The binder in this exercise covers a mostly helical surface of ClpS, the ATP-dependent Clp protease adaptor, from Planctomycetota. Methionine, leucine, proline and phenylalanine side chains give this surface an oily character, with polar and charged groups alongside them. The binder is a nanobody of 117 residues. Every structure and outcome here is a prediction, with no measured affinity behind it.

Target sequence: MSSHSPVTPTVPKEPRFVIPKDRSRPSSKEALPPWVVMLHDDEVNEMGFVCEVLCAVTALNLPTAFTVMLKAHRHGESVVTRTHREYGELLAERLIDEGLCVSLRKL

Starting nanobody: QVQLQESGGGLVQPGGSLRLSCAASGSTLSDYPLGWYRQAPGKQRELVAAILDSGRADYADSVKGRFTISRDNAKNTVYLQMNSLKPEDTAVYYCTAVDSETFNQYWGQGTQVTVSS

Predicted structure:
Amino acid sequence: MSSHSPVTPTVPKEPRFVIPKDRSRPSSKEALPPWVVMLHDDEVNEMGFVCEVLCAVTALNLPTAFTVMLKAHRHGESVVTRTHREYGELLAERLIDEGLCVSLRKL
Amino acid sequence: QVQLQESGGGLVQPGGSLRLSCAASGSTLSDYPLGWYRQAPGKQRELVAAILDSGRADYADSVKGRFTISRDNAKNTVYLQMNSLKPEDTAVYYCTAVDSETFNQYWGQGTQVTVSS
């Protein structure tokens, strides 16, 4: 069973049928900037712990979590994930609760 | 100062297997998170397997289930077992170790893996 059970955006008003020929026109208007959860460099947490928390709270695999952590150290911050506001707030809260330096930012 | 040397690359047919080795000198690997990156022509380098100093290992989605990273602290060596190889696995593979205190990253010189009939 897919984890995306609440499929609100896929309400097919049209019976699978007719794809509007002008699909190329209006798509850009509805693209809002995504929210990003940002990891910031911190000098308190061990590298392994940061990676473990990222994996446990988010869907990141260890290679990706490791890459995010290294970028945060080298550049001061790194994008953990892009998401909508409410889920981003939840992730940020959980990451902060585990002791990571995290913020939520709209792009 | 850690020096890393990869070996075990080569030409293999699709569906075949290879085992890469990375021997370290200058320091012991037991305290270092380790990983294997790969870089295919025209693509960015990607980390495909990592193993923490705690022993926890994980993989990029593209190789999970086919690749296994392991370390042998007695031999100061990290391995990448690659099974069910596909043409898209063709790349130069680099071993890396990261000092968890300084975040300095050490690299080997790479070993070529070519998956082709």
């Amino acid at each position: 069973m897919s984890s995306h059970s609440p499929v609100t955006p896929t309400v097919p008003k049209e019976p699978r049928f007719v794809i509007p020929k002008d699909r190329s026109r209006p798509s850009s208007k509805e693209a809002l900037p995504p929210w990003v959860v940002m990891l910031h460099d911190d000098e308190v947490n061990e590298m392994g712990f940061v990676c473990e928390v990222l994996c446990a709270v988010t869907a990141l695999n260890l290679p990706t979590a490791f890459t995010v952590m290294l970028k945060a150290h080298r550049h001061g911050e790194s994008v953990v994930t892009r998401t909508h506001r409410e889920y981003g707030e939840l992730l940020a809260e959980r990451l902060i609760d585990e002791g990571l330096c995290v913020s939520l930012r709209k792009l | 100062q850690v020096q890393l040397q990869e070996s075990g690359g080569g030409l293999v047919q699709p569906g075949g297997s290879l085992r890469l080795s990375c021997a370290a000198s200058g320091s012991t690997l037991s305290d270092y998170p380790l990983g294997w990156y790969r870089q295919a022509p025209g693509k960015q380098r990607e980390l495909v397997a990592a193993i923490l100093d705690s022993g926890r290992a994980d993989y990029a989605d593209s190789v999970k289930g086919r690749f296994t990273i392991s370390r042998d602290n007695a031999k100061n060596t990290v391995y990448l077992q690659m099974n069910s190889l596909k043409p898209e696995d063709t790349a130069v593979y680099y071993c890396t170790a990261v000092d968890s205190e300084t975040f300095n990253q050490y690299w080997g010189q790479g070993t070529q893996v070519t998956v082709s009939s």

Numbering runs sequentially along each chain and follows no antibody scheme. At the start, the binder's Pro33 in CDR1 and Val98 in CDR3 lie against target Met47 and Phe66, and its framework Leu47 meets target Pro63 and Phe66. CDR2 gathers around target Leu62, while CDR3 reaches target His73 and Arg74.

Each round makes mutations in the reference, the best nanobody so far, and compares the variant with it.

## Round 1: CDR2 and CDR3

What does L52I+R56Y+F103D do? It is predicted to destabilize the complex. In the reference, binder Leu52 rests on target Glu52 and Leu62, binder Arg56 forms a salt bridge to that glutamate, and binder Phe103 covers target Met47, Met69 and His73. The variant has no reliable pose. Removing a positive charge and placing a carboxylate near methionines could both be costly, but their effects cannot be separated.

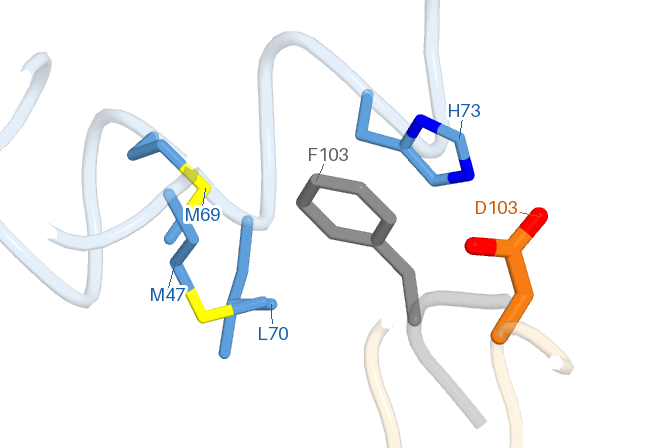
F103D near target Met47, Met69, Leu70 and His73, with the old side chain gray, the new one orange and the target's residues blue. These views use one predicted model apiece and draw its polar contacts as dashes; a bond that most other predictions lack is treated as absent in the text.

## Round 2: All three loops

How does P33G+D58E+F103Q fare? The calculation strongly disfavors it, and leaves its placement uncertain. The binder gives up the Pro33 and Phe103 rings that meet target Met47. It also lengthens Asp58, which hydrogen-bonds to the backbone of target Leu62 and packs against Leu62 and Pro63. Any of these changes could be responsible.

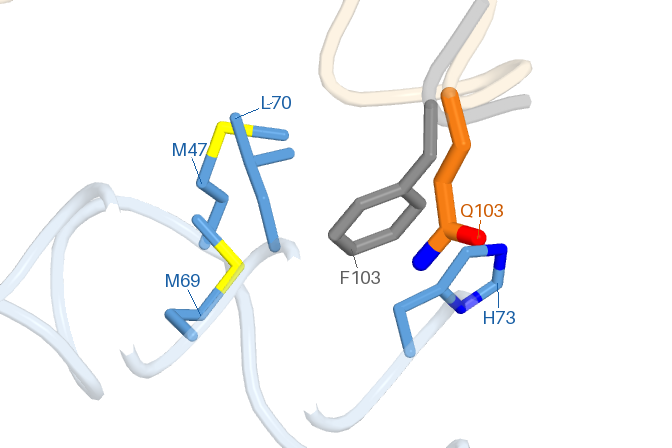
F103Q beside target Met47, Met69, Leu70 and His73.

## Round 3: Alanine at 52

What happens with L52A alone? It is predicted to be highly deleterious, and no dependable binding arrangement emerges. Alanine's methyl group probably cannot span the distance that the binder's leucine covers to target Glu52 and Leu62.

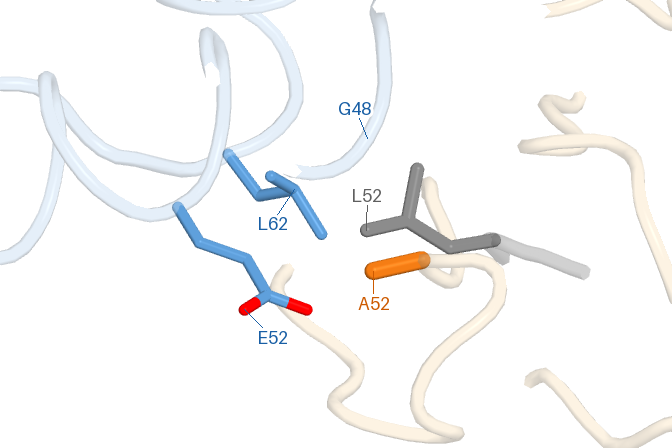
L52A near target Gly48, Glu52 and Leu62.

## Round 4: Asparagine at 58

How does the complex respond to D58N in CDR2? The modelled interface deteriorates sharply. Asparagine keeps aspartate's shape but replaces an oxygen that accepts hydrogen bonds with a group that donates them. That may suit the backbone of target Leu62 less well, although without a trustworthy pose the cause stays open.

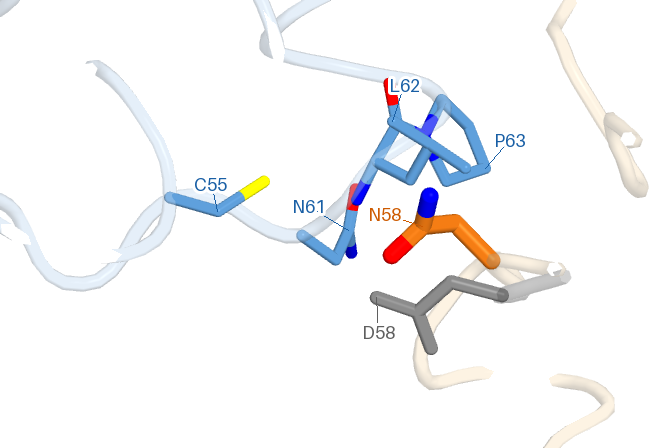
D58N with target Cys55, Asn61, Leu62 and Pro63.

## Round 5: Threonine at 58

And what of D58T? This is predicted to be deleterious, though less so than asparagine, and the binder again cannot be placed with confidence. Threonine branches close to its backbone and may fit awkwardly where the aspartate meets target Leu62 and Pro63.

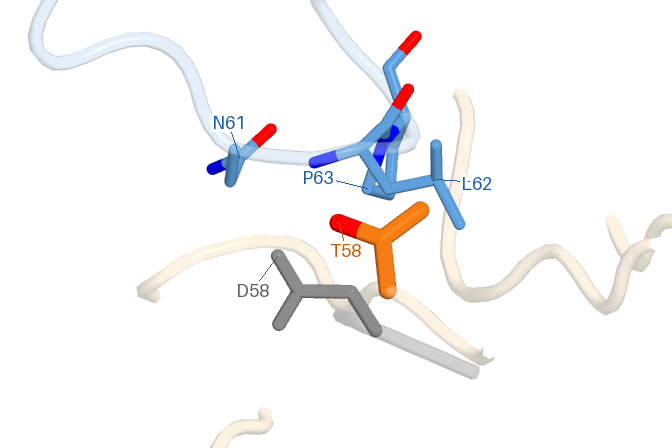
D58T beside target Asn61, Leu62 and Pro63.

## Round 6: Asparagine at 52

What is the effect of L52N? It is predicted to destabilize the complex severely, leaving no convincing pose. Asparagine resembles leucine in outline, but its polar amide is a poor partner for target Leu62. Together with alanine, this suggests that the position needs both reach and nonpolar character.

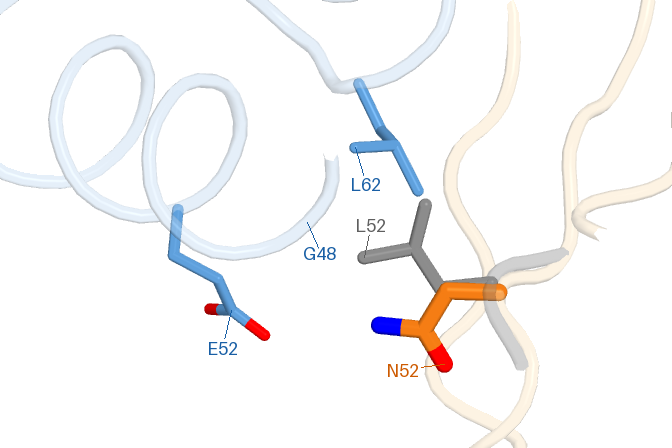
L52N near target Gly48, Glu52 and Leu62.

## Round 7: Lysine at 33

How does P33K in CDR1 turn out? It is heavily disfavored by the calculation. The binder's proline lies on target Met47 and Phe66, whereas the lysine variant cannot be positioned reliably. Burying a charge against these nonpolar side chains is a likely penalty.

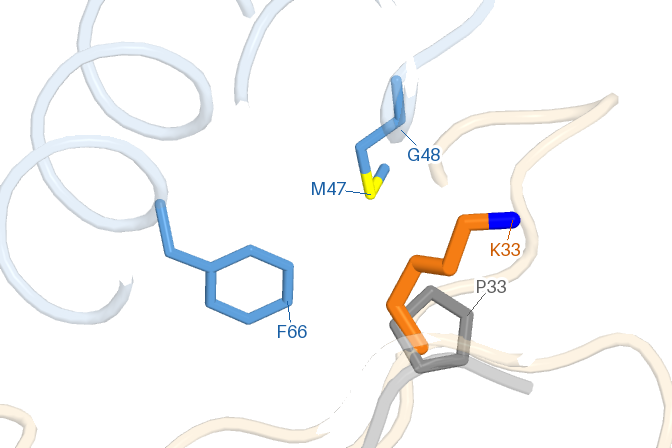
P33K facing target Met47, Gly48 and Phe66.

## Round 8: Leucine at 33

What does P33L do at the same site? The modelled interface improves greatly, and this variant becomes the reference. Leucine keeps the proline's partners, target Met47 and Phe66, and binder Leu52 now also reaches target Cys51. A longer, uncharged side chain plausibly fills this oily patch better and lets CDR2 settle closer.

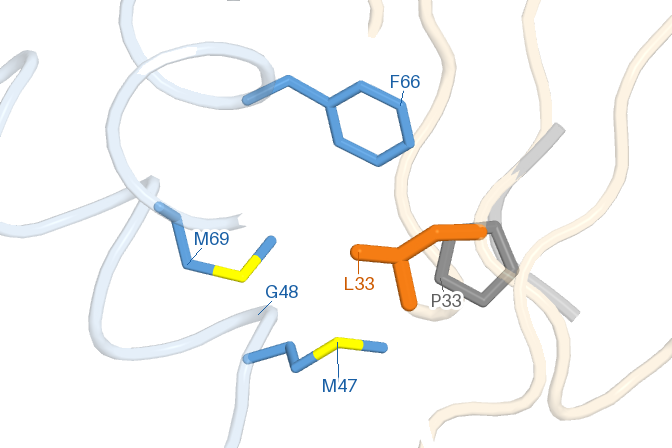
P33L with target Met47, Gly48, Phe66 and Met69.

## Round 9: Positions 33, 52 and 105

What follows from L33I+L52S+Q105H? The set is predicted to be very deleterious, and its pose is uncertain. It reshapes binder residue 33, shortens the side chain lying on target Cys51, Glu52 and Leu62, and replaces the glutamine that hydrogen-bonds to target Arg74. Rounds 3 and 6 make the serine a suspect, without clearing the other two.

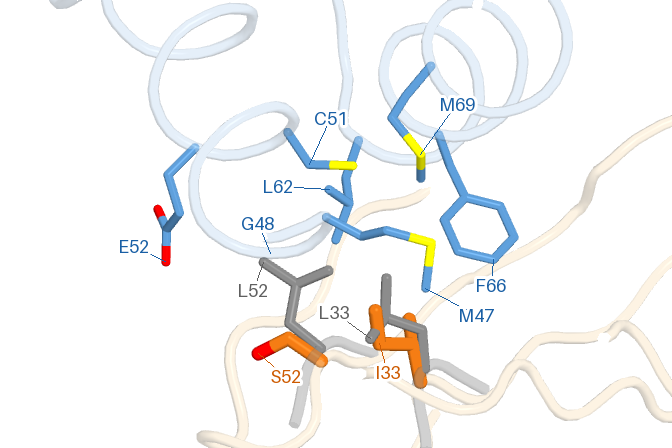
L33I+L52S near target Met47, Cys51, Glu52, Leu62 and Phe66.

## Round 10: Positions 57, 59 and 103

How does A57T+Y59D+F103G compare? It is predicted to stabilize the complex, and all three mutations are carried forward. Binder residue 57 still only grazes target Leu62. Residue 59 loses its backbone hydrogen bond to target Asn61, and Gly103 merely brushes target Met47 and His73, where the phenylalanine packed. Binder Val98 also leaves target Met47.

In exchange, the framework engages: binder Ala60 packs against target Pro63, and binder Asp61 hydrogen-bonds to target Asn61. The nanobody may be seating itself differently, but no single mutation can take the credit.

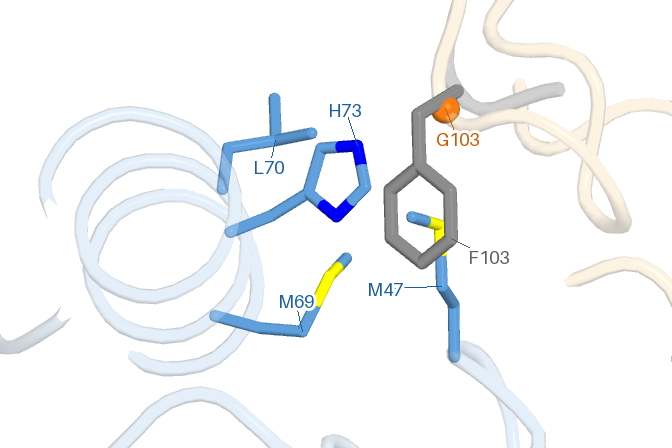
F103G beside target Met47, Met69, Leu70 and His73.

## Round 11: Methionine at 105

What does Q105M change in CDR3? It is predicted to be neutral, so the reference keeps glutamine. The hydrogen bond to target Arg74 gives way to nonpolar contact with target Leu70, and the two interactions appear to be worth about the same.

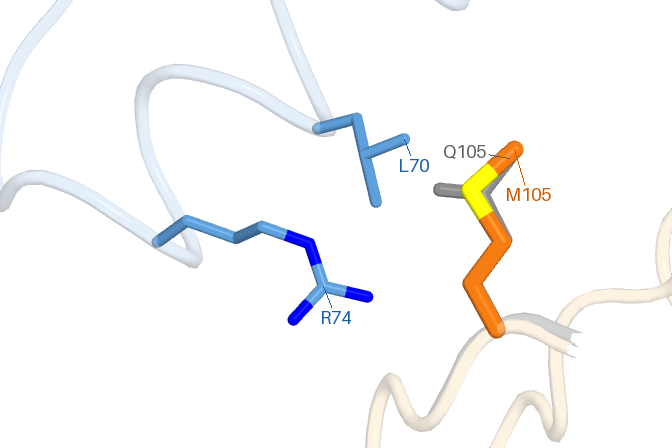
Q105M near target Leu70 and Arg74.

## Round 12: Serine at 58

How is D58S received? The calculation disfavors it. Serine still touches target Leu62 but loses the aspartate's hydrogen bond and its packing on target Pro63. Elsewhere, binder Leu33 reaches target Gly48, and binder Ser100 makes a backbone-to-backbone hydrogen bond with target Met47. However, binder Glu101 comes close to target Glu46. This repulsion and the lost contacts may outweigh the gains.

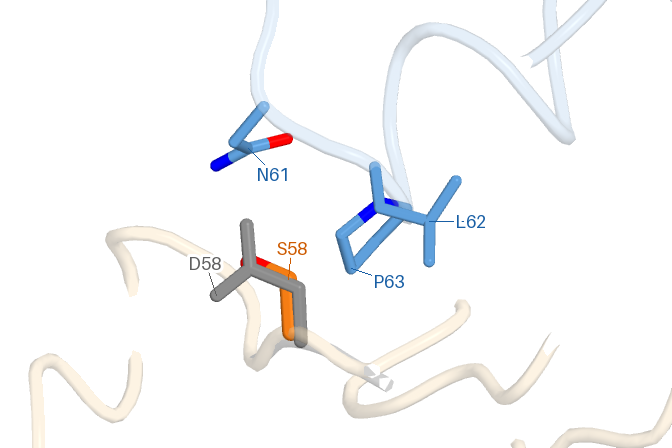
D58S with target Asn61, Leu62 and Pro63.

## Round 13: Positions 33, 34 and 52

What comes of L33Y+L34I+L52Y? The modelled interface deteriorates badly, with no credible pose. Binder Leu34 only skims target Phe66 in the reference, but Leu33 and Leu52 pack directly on the target helices. Bulky tyrosines could crowd those sites, although none of the three mutations is isolated.

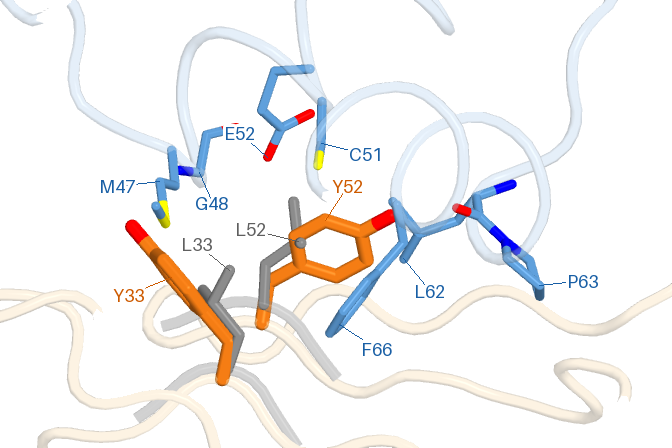
L33Y+L52Y near target Met47, Cys51, Glu52, Leu62 and Phe66.

## Round 14: Positions 34, 52 and 58

What about L34R+L52R+D58F? This is predicted to be strongly destabilizing, and the binder's position is unresolved. An arginine at 52 might pair with target Glu52, but it also brings charge toward target Cys51 and Leu62. Phenylalanine at 58 adds bulk without aspartate's hydrogen bonding, and arginine at 34 may disturb the nanobody's own core.

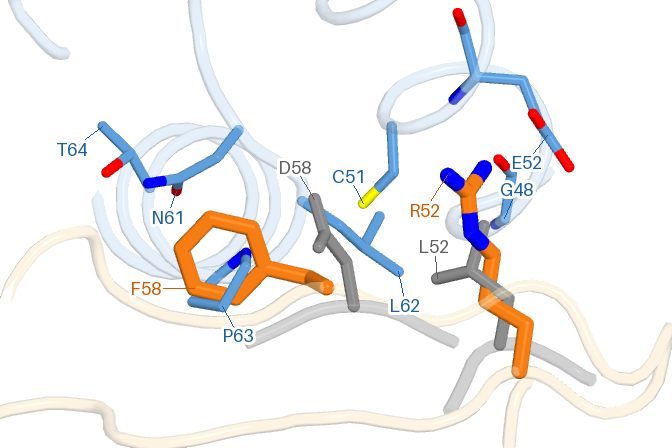
L52R+D58F beside target Cys51, Glu52, Asn61, Leu62 and Pro63.

## Round 15: Positions 59, 100 and 103

How does D59I+S100G+G103S perform? It is predicted to be markedly deleterious. Binder residue 59 remains in light contact with target Asn61 and Pro63, and residue 100 with target Met47, now brushing Glu46 too. Ser103 even packs on target Met47 and His73, which the glycine only grazes. These contacts do not explain the result.

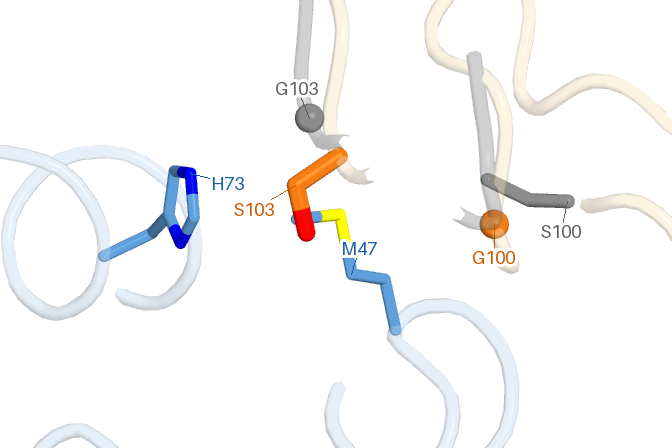
S100G+G103S near target Met47 and His73.

## Round 16: Phenylalanine at 98

What is the result of V98F in CDR3? It is disfavored by the calculation. Both side chains pack on target Phe66 and Leu70, but with phenylalanine, binder Ala50 loses its contact with Phe66. The larger ring gains no new partner and may prop the surfaces apart.

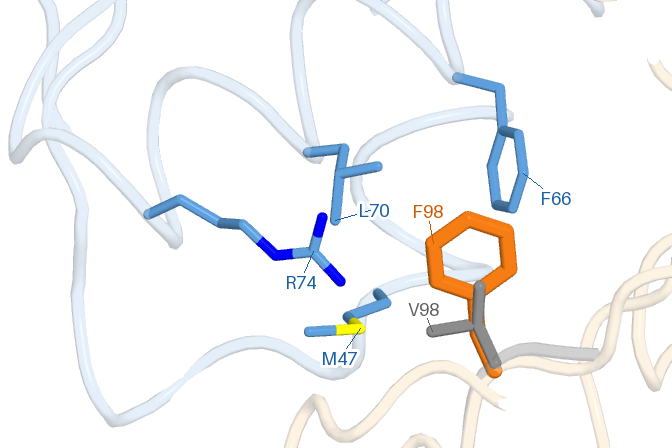
V98F with target Met47, Phe66, Leu70 and Arg74.

## Round 17: Glycine at 58

What does D58G do? It is predicted to be beneficial and becomes the new reference. Glycine surrenders the hydrogen bond to target Leu62 and only lightly touches Leu62 and Pro63, so its contacts do not account for the gain. Perhaps having no side chain relieves crowding or frees the binder's backbone. Asparagine, threonine and serine would give up the carboxylate without offering that same freedom.

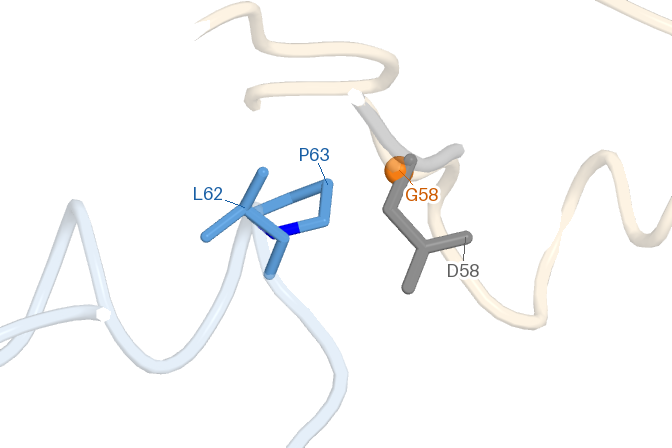
D58G beside target Leu62 and Pro63.

## Round 18: Three CDR2 positions

Where does L52F+G58Q+D59Y lead? The calculation disfavors it by a wide margin and finds no secure pose. In the reference, binder Leu52 nestles among target Gly48, Cys51, Glu52 and Leu62, where an aromatic ring may not fit. Glutamine also restores bulk beside target Leu62 and Pro63. The tyrosine's share is unknown.

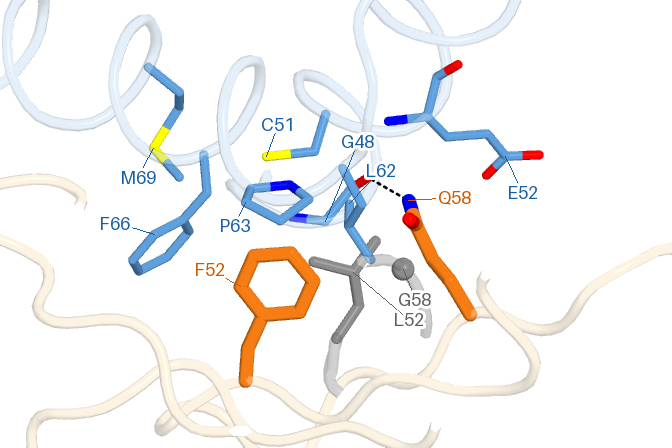
L52F+G58Q near target Gly48, Cys51, Glu52, Leu62 and Pro63.

## Round 19: Phenylalanine at 59

How does D59F affect the complex? Its predicted effect is neutral, and aspartate stays. Either residue makes only glancing contact with target Asn61 and Pro63. Binder Leu33 gains contact with target Gly48, while binder Ala60 loses target Pro63. Such different side chains faring alike suggests a tolerant position.

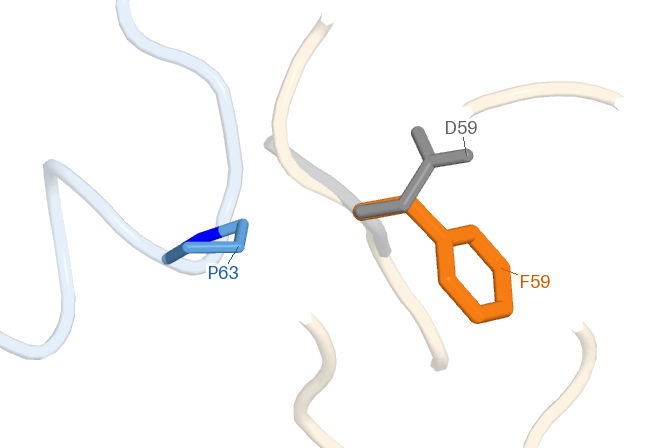
D59F next to target Pro63.

## The resulting design

The best design overall is the round 17 variant, carrying P33L+A57T+D58G+Y59D+F103G. The calculation favors it far above the starting nanobody and models its interface with confidence.

Final nanobody: QVQLQESGGGLVQPGGSLRLSCAASGSTLSDYLLGWYRQAPGKQRELVAAILDSGRTGDADSVKGRFTISRDNAKNTVYLQMNSLKPEDTAVYYCTAVDSETGNQYWGQGTQVTVSS

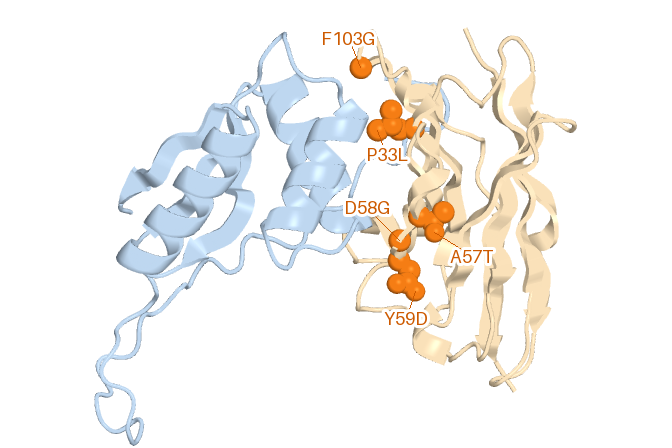
The whole final complex, with the target pale blue, the binder pale orange and side chains that differ from the start as orange spheres.

## What this target wants

The predictions favor medium-sized aliphatic side chains at the center of the interface. Binder Leu33 covers target Met47 and Phe66, and binder Leu52 fits among target Gly48, Cys51, Glu52 and Leu62. Binder Val98 suits target Phe66 and Leu70 better than phenylalanine does. Binder Leu47, Ala50 and Ala60, never varied here, extend the packing over target Leu62, Pro63 and Phe66.

Polar contacts complete the modelled interface. Binder Ser54 hydrogen-bonds to target Glu52, binder Asp61 to target Asn61, the backbone of binder Thr102 to target His73, and binder Gln105 to target Arg74. Binder Arg56 rests on target Cys55, without its initial salt bridge.

At binder position 58, the calculation prefers glycine, then aspartate, over the other single substitutions. Position 59 accepts aspartate or phenylalanine, and 105 glutamine or methionine. Thr57 and Gly103 are supported only as part of a group.

The predictions argue against lysine at binder position 33, small or polar replacements at 52, and extra bulk at 98. Aromatics at 33 and 52 appear only in disfavored combinations, so that warning is less certain. Acidic groups near target Glu46 also deserve caution, although the final design keeps its own Asp53 close by.